The target is a putative signal transduction protein from Escherichia coli. The site, approached here by a nanobody (VHH), combines a helical surface with neighbouring loops and strands.

Target sequence: MNSCDFRVFLQEFGTTVHLSLPGSVSEKERLLLKLLMQGMSVTEISQYRNRSAKTISHQKKQLFEKLGIQSDITFWRDIFFQYNPEIISATGSNSP

Starting nanobody: QVQLVESGGGSVQAGGSLRLSCAASGKISEIIIVGWFRQAPGKEREGVAALNVRTGSTYYADSVKGRFTVSLDNAKNTVYLQMNSLKPEDTALYYCAALVSDPSGGDKGSPKTYWGQGTQVTVSA

A model of the two together, with the target as the first chain:
Amino acid sequence: MNSCDFRVFLQEFGTTVHLSLPGSVSEKERLLLKLLMQGMSVTEISQYRNRSAKTISHQKKQLFEKLGIQSDITFWRDIFFQYNPEIISATGSNSP
Amino acid sequence: QVQLVESGGGSVQAGGSLRLSCAASGKISEIIIVGWFRQAPGKEREGVAALNVRTGSTYYADSVKGRFTVSLDNAKNTVYLQMNSLKPEDTALYYCAALVSDPSGGDKGSPKTYWGQGTQVTVSA
């Protein structure tokens, strides 16, 4: 099975992480994952992509199934456990 | 919520060693990454090292690779930064930070970063 490189900036930590995702994860699904990891809600993603919230929710369910993510609550734990994100840069965050 | 307490800072001569500690308390089962950051006077804060607490995977900035080692003691809920072959350029205020997967950590369900207060490291020529 092929994999694909995926990079996302985690604003809360001020870091960029890299994941190797299953090759079955499409370009549209990688965009959805990025937006979710950046903290966007289904509603915000719906507006950003000009798609119905129902469509985004369906795509999210399919993405979770492909990645083995059980729920919104376990989203971050499941990603970090299964894909071992590598930190590839860090600028630090001054959080009050 | 998570509290972080750094210790182990101080003054050493170039070539010396220090070990920083970052003791974590609170909802520590939800921590996914612990990182060390530093800020020297007149410079932006930069990431130094990080550890994925679930897998043990580590990250190091290029400027510290081979000299610094991050490690975890699960029994003490403490993350260490072993700093060897210290240089004057390593002089900075060092911060521990934890990225926590806590569903109550924000409106978005996003992870939240908790920061310690910092510990000073000074390396004299």
């Amino acid at each position: 099975m092929n994999s694909c490189d995926f990079r996302v900036f985690l604003q809360e930590f001020g870091t960029t992480v890299h994941l190797s995702l299953p090759g079955s994860v499409s370009e549209k699904e990688r965009l959805l994952l990025k937006l979710l990891m950046q903290g966007m809600s289904v509603t915000e993603i719906s507006q950003y992509r000009n798609r119905s919230a129902k469509t985004i929710s369906h795509q999210k369910k399919q993405l979770f199934e492909k990645l083995g993510i059980q729920s919104d609550i376990t989203f971050w734990r499941d990603i970090f456990f299964q894909y071992n994100p590598e930190i590839i840069s860090a600028t630090g965050s001054n959080s009050p | 919520q998570v509290q972080l307490v750094e210790s182990g800072g101080g003054s050493v001569q170039a070539g010396g060693s220090l070990r920083l500690s970052c003791a974590a308390s609170g909802k520590i089962s939800e921590i996914i990454i612990v990182g060390w950051f530093r800020q020297a006077p007149g410079k932006e804060r930069e990431g130094v090292a990080a550890l994925n607490v679930r897998t043990g995977s580590t990250y190091y900035a290029d400027s510290v690779k081979g000299r610094f080692t991050v490690s975890l003691d699960n029994a003490k809920n403490t993350v260490y930064l072993q700093m060897n072959s210290l240089k004057p350029e390593d002089t900075a205020l060092y911060y521990c930070a934890a990225l926590v997967s806590d569903p109550s950590g924000g409106d978005k369900g996003s992870p939240k970063t908790y920061w310690g207060q910092g510990t000073q490291v000074t390396v004299s020529a």

Residues are numbered sequentially along each chain, not by an antibody scheme. All structures and outcomes here are computed predictions, with no experimental measurements behind them.

In the starting model, target Phe13 sits among binder Ile33, Phe37, Ala97, Leu99 and Thr113. Of the binder's recognition loops, CDR1 rests against target Phe80, CDR2 hydrogen-bonds to target Asn84, and CDR3 reaches target Trp76. Each trial makes a substitution in the incumbent, the best binder so far.

## Trial 1: Thr113Ser

If Thr113Ser is tested, it should come out level with the starting design, which remains the incumbent. In CDR3, threonine hydrogen-bonds to the backbone of target Glu12 and lies against target Glu12 and Phe13. Serine keeps the hydroxyl and these contacts, suggesting that the methyl group is dispensable. An added hydrogen bond to target Glu12 brings no evident advantage.

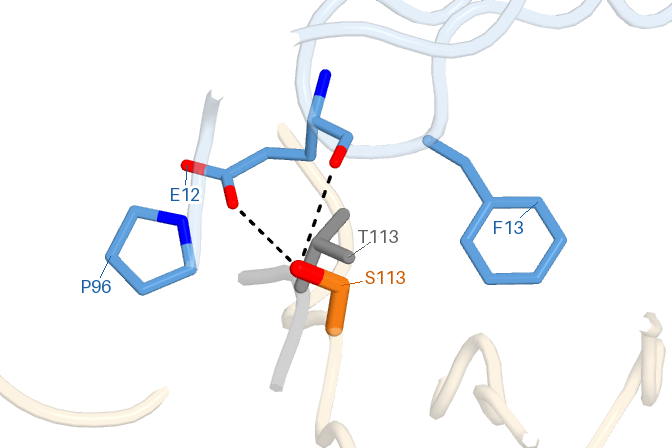
Thr113Ser, with the old side chain in gray, the new one in orange, and target Glu12, Phe13 and Pro96 in blue. Dashes in these pictures mark polar contacts in a single prediction; some don't hold up in repeat predictions, and the text doesn't count them.

## Trial 2: Thr55Met

Upon Thr55Met, the complex is predicted to form less readily, so threonine stays. This CDR2 residue touches and hydrogen-bonds to target Asn84. Methionine is longer and has no hydroxyl, which may explain the loss, but the variant cannot be placed reliably on the target.

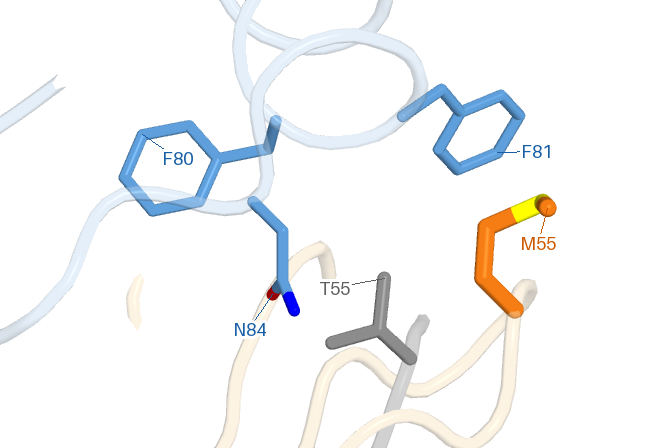
Thr55Met with target Phe80, Phe81 and Asn84.

## Trial 3: Ala97Tyr

The predicted effect of Ala97Tyr on binding is a reduction, and the incumbent stands. Alanine, at the base of CDR3, sets its methyl group against target Phe13. A tyrosine ring may be too bulky for that space, although there is no dependable model of the complex to confirm it.

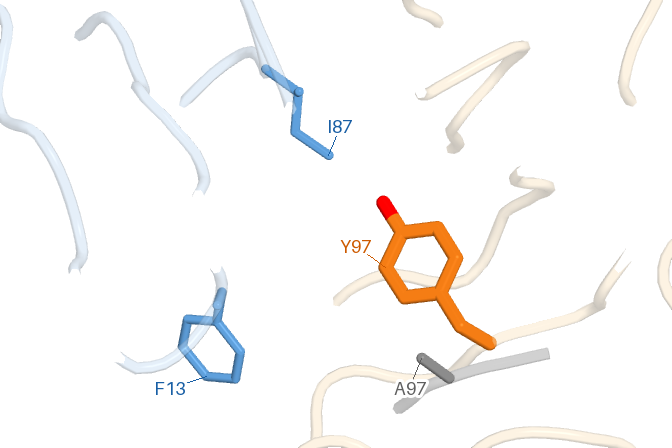
Ala97Tyr with target Phe13 and Ile87.

## Trial 4: Leu99Val

Leu99Val is expected to come out behind the incumbent and is dropped. This CDR3 leucine also rests on target Phe13. Valine is hydrophobic too, but it is shorter and branches nearer the backbone, so it may reach the ring poorly. Its modelled position is too uncertain to say more.

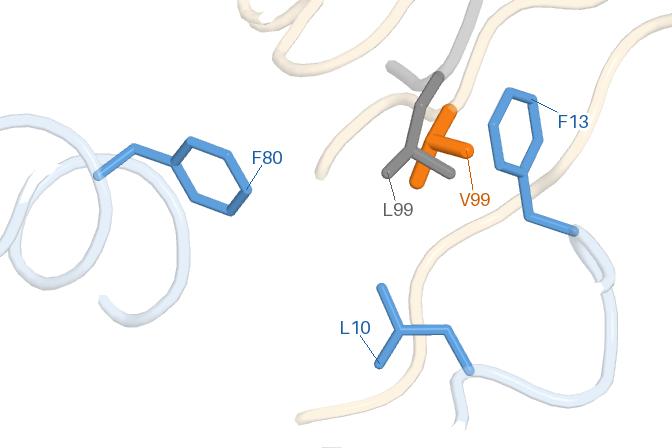
Leu99Val with target Leu10, Phe13 and Phe80.

## Trial 5: Arg54Tyr

Upon Arg54Tyr, the complex is predicted to form far more readily, and this design becomes the incumbent. The CDR2 arginine holds a positive charge close to target Arg77, which is also positive. Tyrosine instead lies against target Arg77, Phe80 and Phe81. The gain plausibly combines relief of repulsion with new aromatic packing, though this trial cannot separate the two.

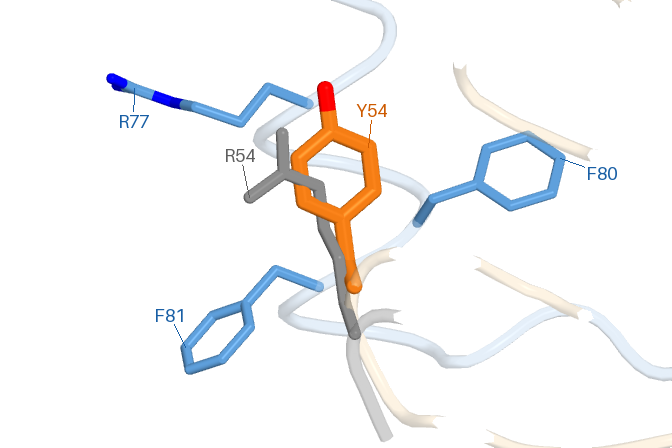
Arg54Tyr with target Arg77, Phe80 and Phe81.

## Trial 6: Leu99Glu

Judged against the new incumbent, Leu99Glu reduces predicted binding and is not kept. The nanobody adopts a different pose, in which glutamate only grazes target Lys34 and Gln38, and leucine's contact with target Phe13 is gone. Burying a charge against a nonpolar ring is costly, which may be why the binder moves.

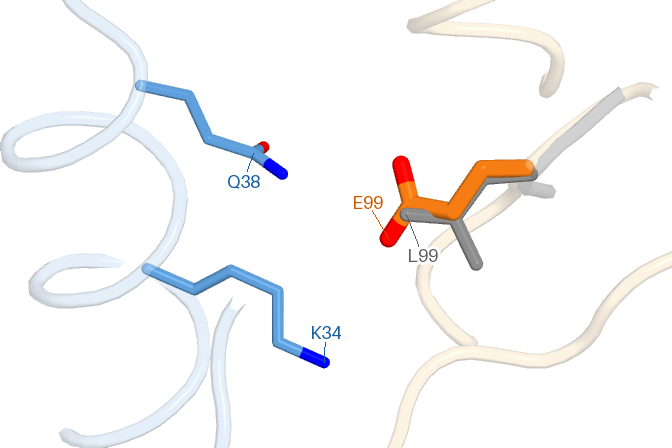
Leu99Glu with target Lys34 and Gln38, the old binder superimposed on the new pose.

## Trial 7: Gly109Phe

If Gly109Phe is tested, it should come out ahead, so it is carried forward. Glycine, in CDR3, offers only a backbone hydrogen bond to target Trp76. Phenylalanine preserves that bond and settles among target Leu36, Lys60, Asp72, Phe75 and Trp76. Filling this partly hydrophobic patch probably explains the gain. Binder Lys108 may also help, as it now touches target Ser41 and forms a salt bridge with target Glu44.

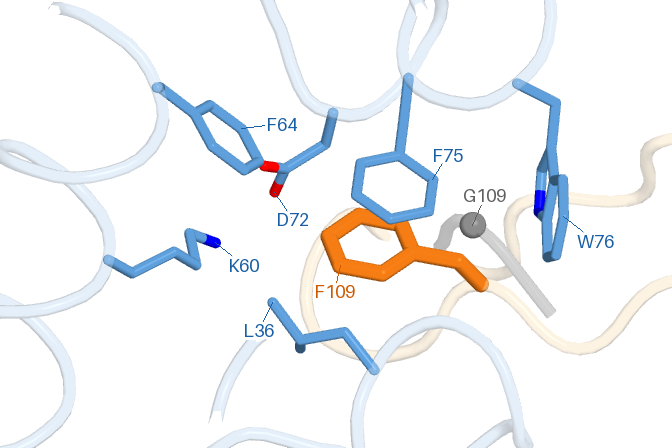
Gly109Phe with target Leu36, Lys60, Phe64, Asp72, Phe75 and Trp76.

## Trial 8: Ala98Ser

With Ala98Ser, the complex is predicted to form about as readily, leaving the incumbent in place. Alanine and serine both merely brush target Phe13 from this CDR3 position, so the added hydroxyl seems to have little to gain or disturb.

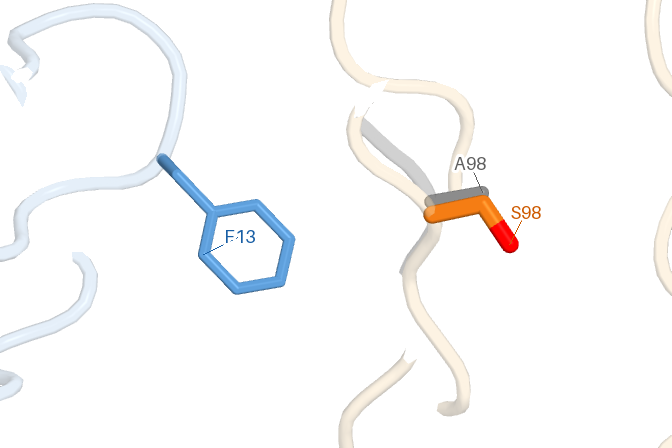
Ala98Ser with target Phe13.

## Trial 9: Leu99Pro

The computed effect of Leu99Pro on binding is a large reduction, and leucine is retained. Proline still meets target Phe13, so the contacts do not explain a loss this size. Its ring restricts the backbone and removes an amide hydrogen, which could destabilize the base of CDR3.

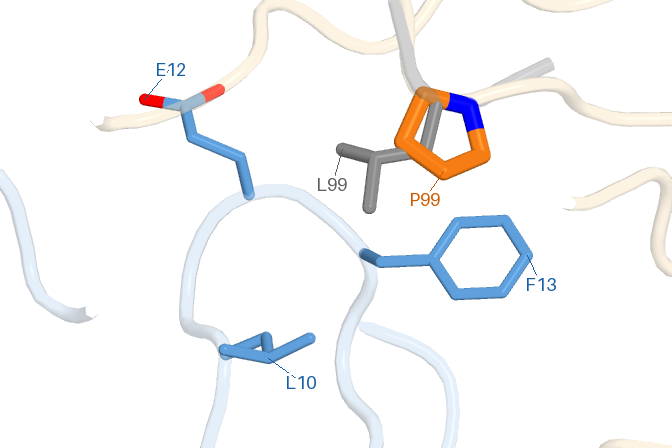
Leu99Pro with target Leu10, Glu12 and Phe13.

## Trial 10: Ile32Leu

Ile32Leu is expected to fall behind the incumbent and is set aside. Both isomers contact target Trp76 and Phe80 from CDR1, while elsewhere binder Phe109 loses touch with target Lys60. The altered branching may subtly change the fit, but the contacts offer no clear cause.

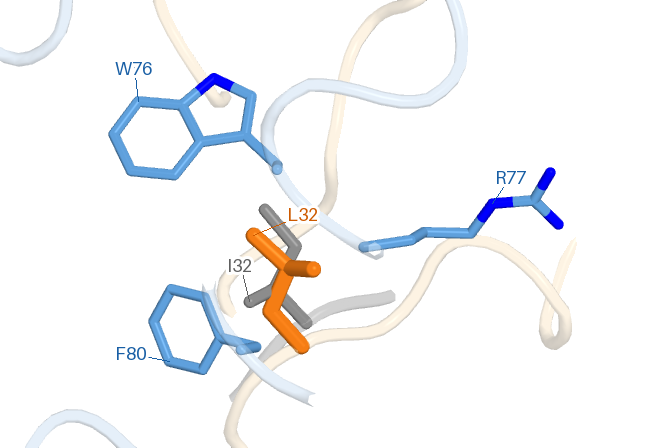
Ile32Leu with target Trp76, Arg77 and Phe80.

## Trial 11: Leu99Trp

Upon Leu99Trp, the complex is predicted to form about as readily, so leucine stays. Tryptophan keeps the contact with target Phe13 and extends to target Leu10, Glu12, Trp76 and Phe80. However, binder Phe109 loses its backbone hydrogen bond to target Trp76, perhaps offsetting the extra packing. A larger hydrophobic residue appears to fit here, but touching more of the target does not guarantee a gain.

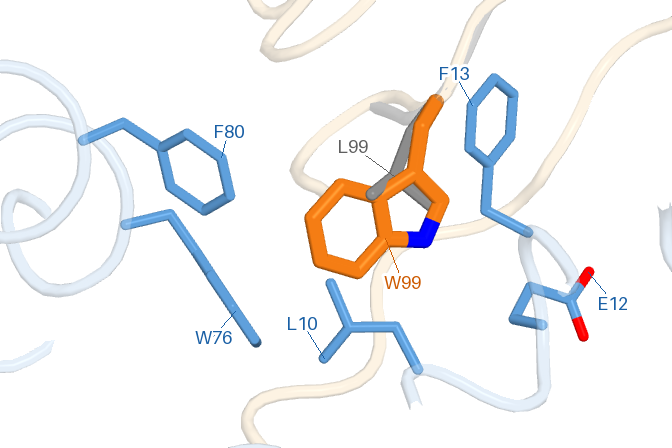
Leu99Trp with target Leu10, Glu12, Phe13, Trp76 and Phe80.

## Trial 12: Lys112Asn

The predicted effect of Lys112Asn is weaker binding, and the substitution is discarded. This CDR3 lysine only skims target Glu12, and asparagine makes no persistent contact with the target. Opposite charges attract without close packing, so losing the positive charge near that glutamate may be what matters.

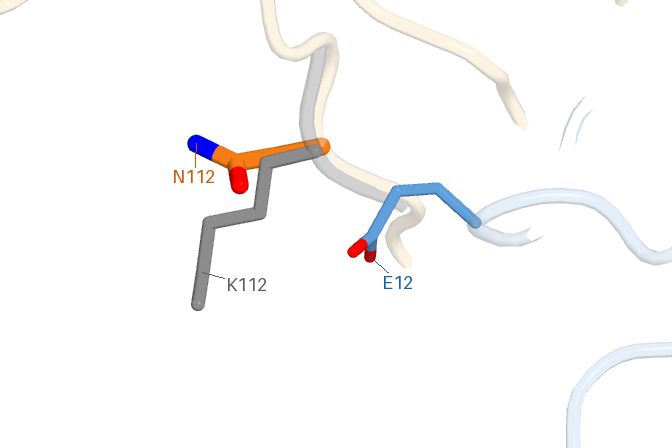
Lys112Asn with target Glu12.

## Trial 13: Pro111Lys

If Pro111Lys is tested, it should finish ahead, and this design becomes the incumbent. Proline, in CDR3, leans on target Trp76. Lysine retains that contact, reaches target Leu10, forms a salt bridge with target Glu12 and hydrogen-bonds to the backbone of target Met37. It seems to suit this mixed surface because its hydrocarbon stem can lie along nonpolar groups while its charged tip finds polar partners.

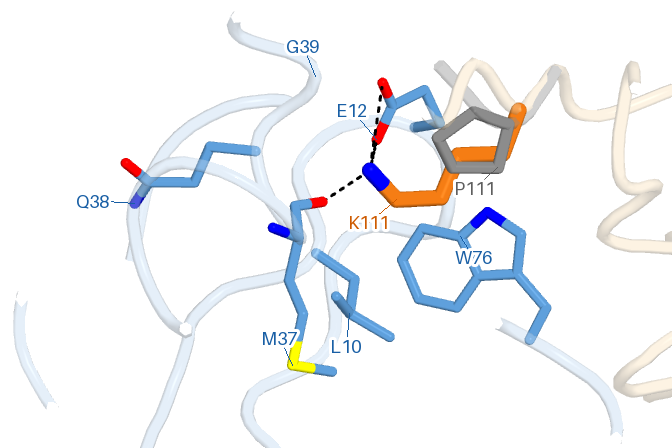
Pro111Lys with target Leu10, Glu12, Met37 and Trp76.

## Trial 14: Ser110Lys

With Ser110Lys, the complex is expected to form about as readily, and the incumbent is unchanged. Either residue makes only glancing contact with target Trp76. Unlike its CDR3 neighbour at position 111, this lysine finds no salt bridge, suggesting that the value of a charge depends on its placement.

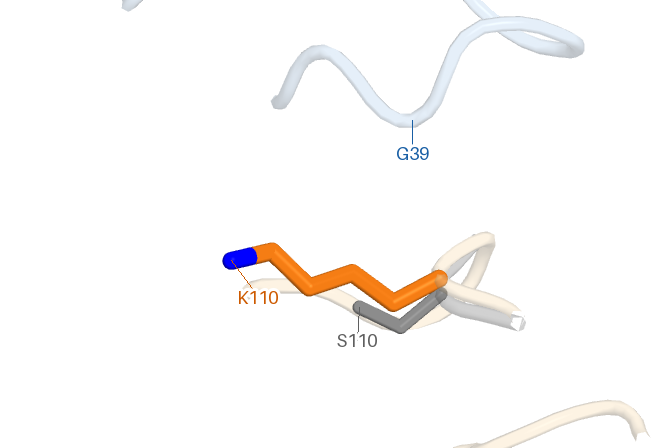
Ser110Lys with target Gly39.

## Trial 15: Asn52Met

The modelled effect of Asn52Met on binding is a large reduction, so asparagine remains. From CDR2, it hydrogen-bonds to target Asn84 and the backbone of target Phe80. Methionine touches target Val17, Phe80, Pro85 and Ile87 but makes neither bond. Binder Tyr54 and Thr55 also lose contact with target Phe81, and the threonine loses its hydrogen bond to target Asn84. The asparagine apparently organizes this loop in a way that hydrophobic packing cannot replace.

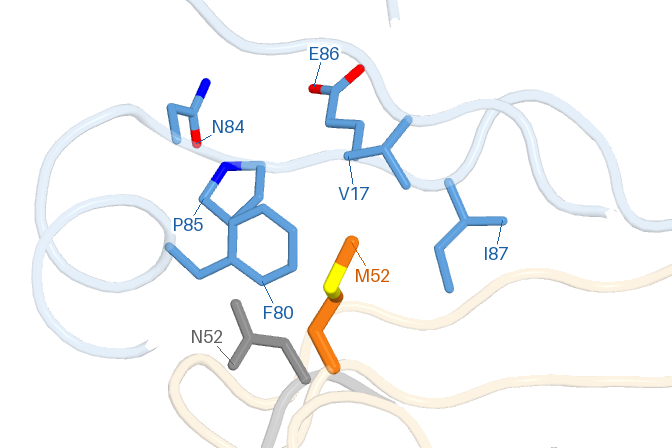
Asn52Met with target Val17, Phe80, Asn84, Pro85 and Ile87.

## Trial 16: Tyr54Glu

Tyr54Glu is predicted to come out far behind the incumbent and is dropped. It removes the ring that lies against target Arg77, Phe80 and Phe81, and no reliable bound arrangement emerges. Glutamate could in principle pair with that arginine, yet both charged residues tried here fare much worse than tyrosine. This points to packing as an important part of tyrosine's advantage.

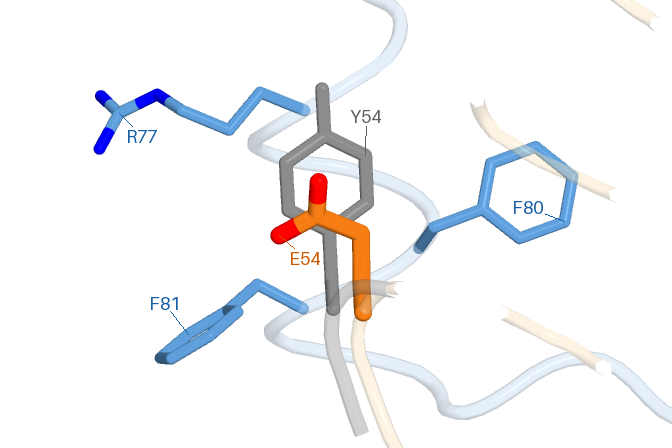
Tyr54Glu with target Arg77, Phe80 and Phe81.

## Trial 17: Ser57Leu

Upon Ser57Leu, the complex is predicted to form far less readily, so serine is kept. This CDR2 serine scarcely reaches target Asn84, whereas leucine sits against it. Nonpolar bulk may be unwelcome beside a hydrogen-bonding residue, but the contacts alone do not account for so large a loss.

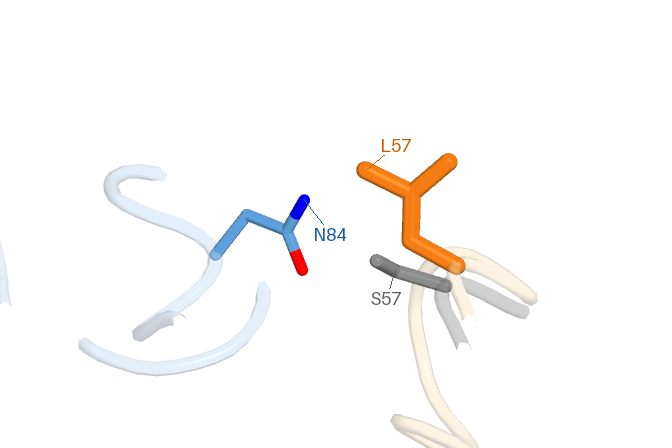
Ser57Leu with target Asn84.

## Trial 18: Lys108Pro

The predicted effect of Lys108Pro on binding is neutral, and the incumbent holds. This CDR3 position trades its salt bridge with target Glu44 for contact with target Asp72. Binder Phe109 loses its packing against target Trp76, while binder Trp115 picks up target Ser95 and Pro96. These changes may cancel, and the salt bridge appears replaceable.

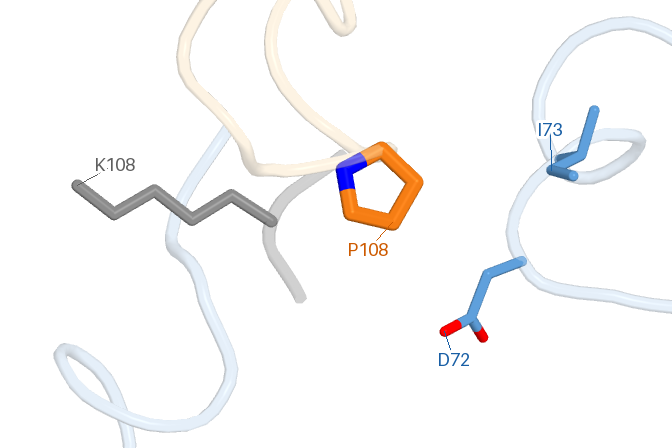
Lys108Pro with target Asp72 and Ile73, the old binder superimposed on the new pose.

## Trial 19: Thr113Phe

If Thr113Phe is tested, it should come out far behind the incumbent, so it is not adopted. Phenylalanine touches target Glu12 and Phe13 but lacks threonine's hydrogen bond to the glutamate's backbone. Binder Ala97 also parts from target Phe13, and binder Lys111 from target Leu10. Since serine is tolerated here, the position seems to need a small side chain with a hydroxyl.

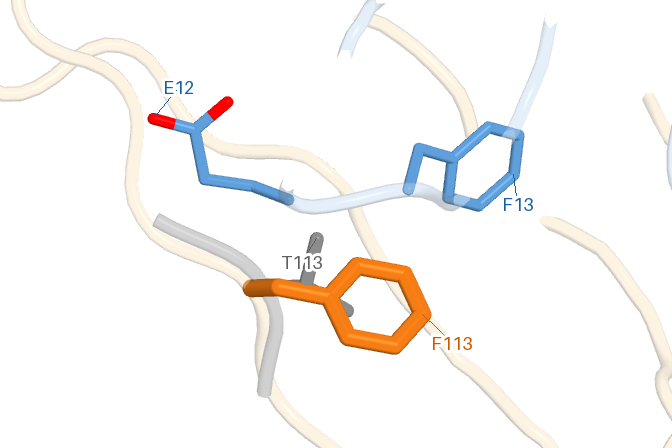
Thr113Phe with target Glu12 and Phe13.

## The final design

The best design is Arg54Tyr + Gly109Phe + Pro111Lys. It is predicted to bind far better than the starting nanobody, and its interface is modelled with confidence.

Final sequence: QVQLVESGGGSVQAGGSLRLSCAASGKISEIIIVGWFRQAPGKEREGVAALNVYTGSTYYADSVKGRFTVSLDNAKNTVYLQMNSLKPEDTALYYCAALVSDPSGGDKFSKKTYWGQGTQVTVSA

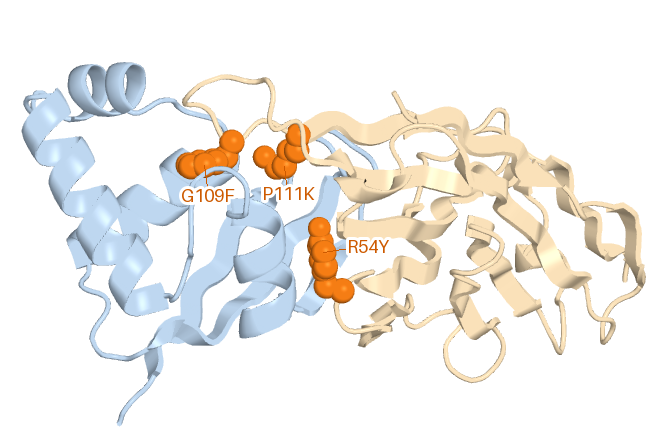
The final complex, with the target in pale blue, the binder in pale orange and the substituted side chains as orange spheres.

## What this target wants from a binder

The predictions favor aromatic side chains against the target's helical surfaces: binder Tyr54 on target Arg77, Phe80 and Phe81, and binder Phe109 in the patch around target Leu36, Phe64, Phe75 and Trp76. Near target Glu12 they favor lysines, at binder position 111 and, less directly, 112.

They also favor compact hydrogen-bonding residues: binder Asn52 and Thr55 beside target Asn84, and threonine or serine at binder position 113. Around target Phe13, the binder does best keeping alanine at 97 and a sizeable hydrophobic residue, leucine or tryptophan, at 99. Isoleucine is preferred to leucine at binder position 32, while positions 98, 108 and 110 tolerate the substitutions tried.

In the binder, the predictions argue against charge at 54, against valine, glutamate or proline at 99, and against bulky replacements at 52, 55, 57, 97 and 113. Added contacts tend to pay when they match the local chemistry and leave the existing hydrogen bonds intact.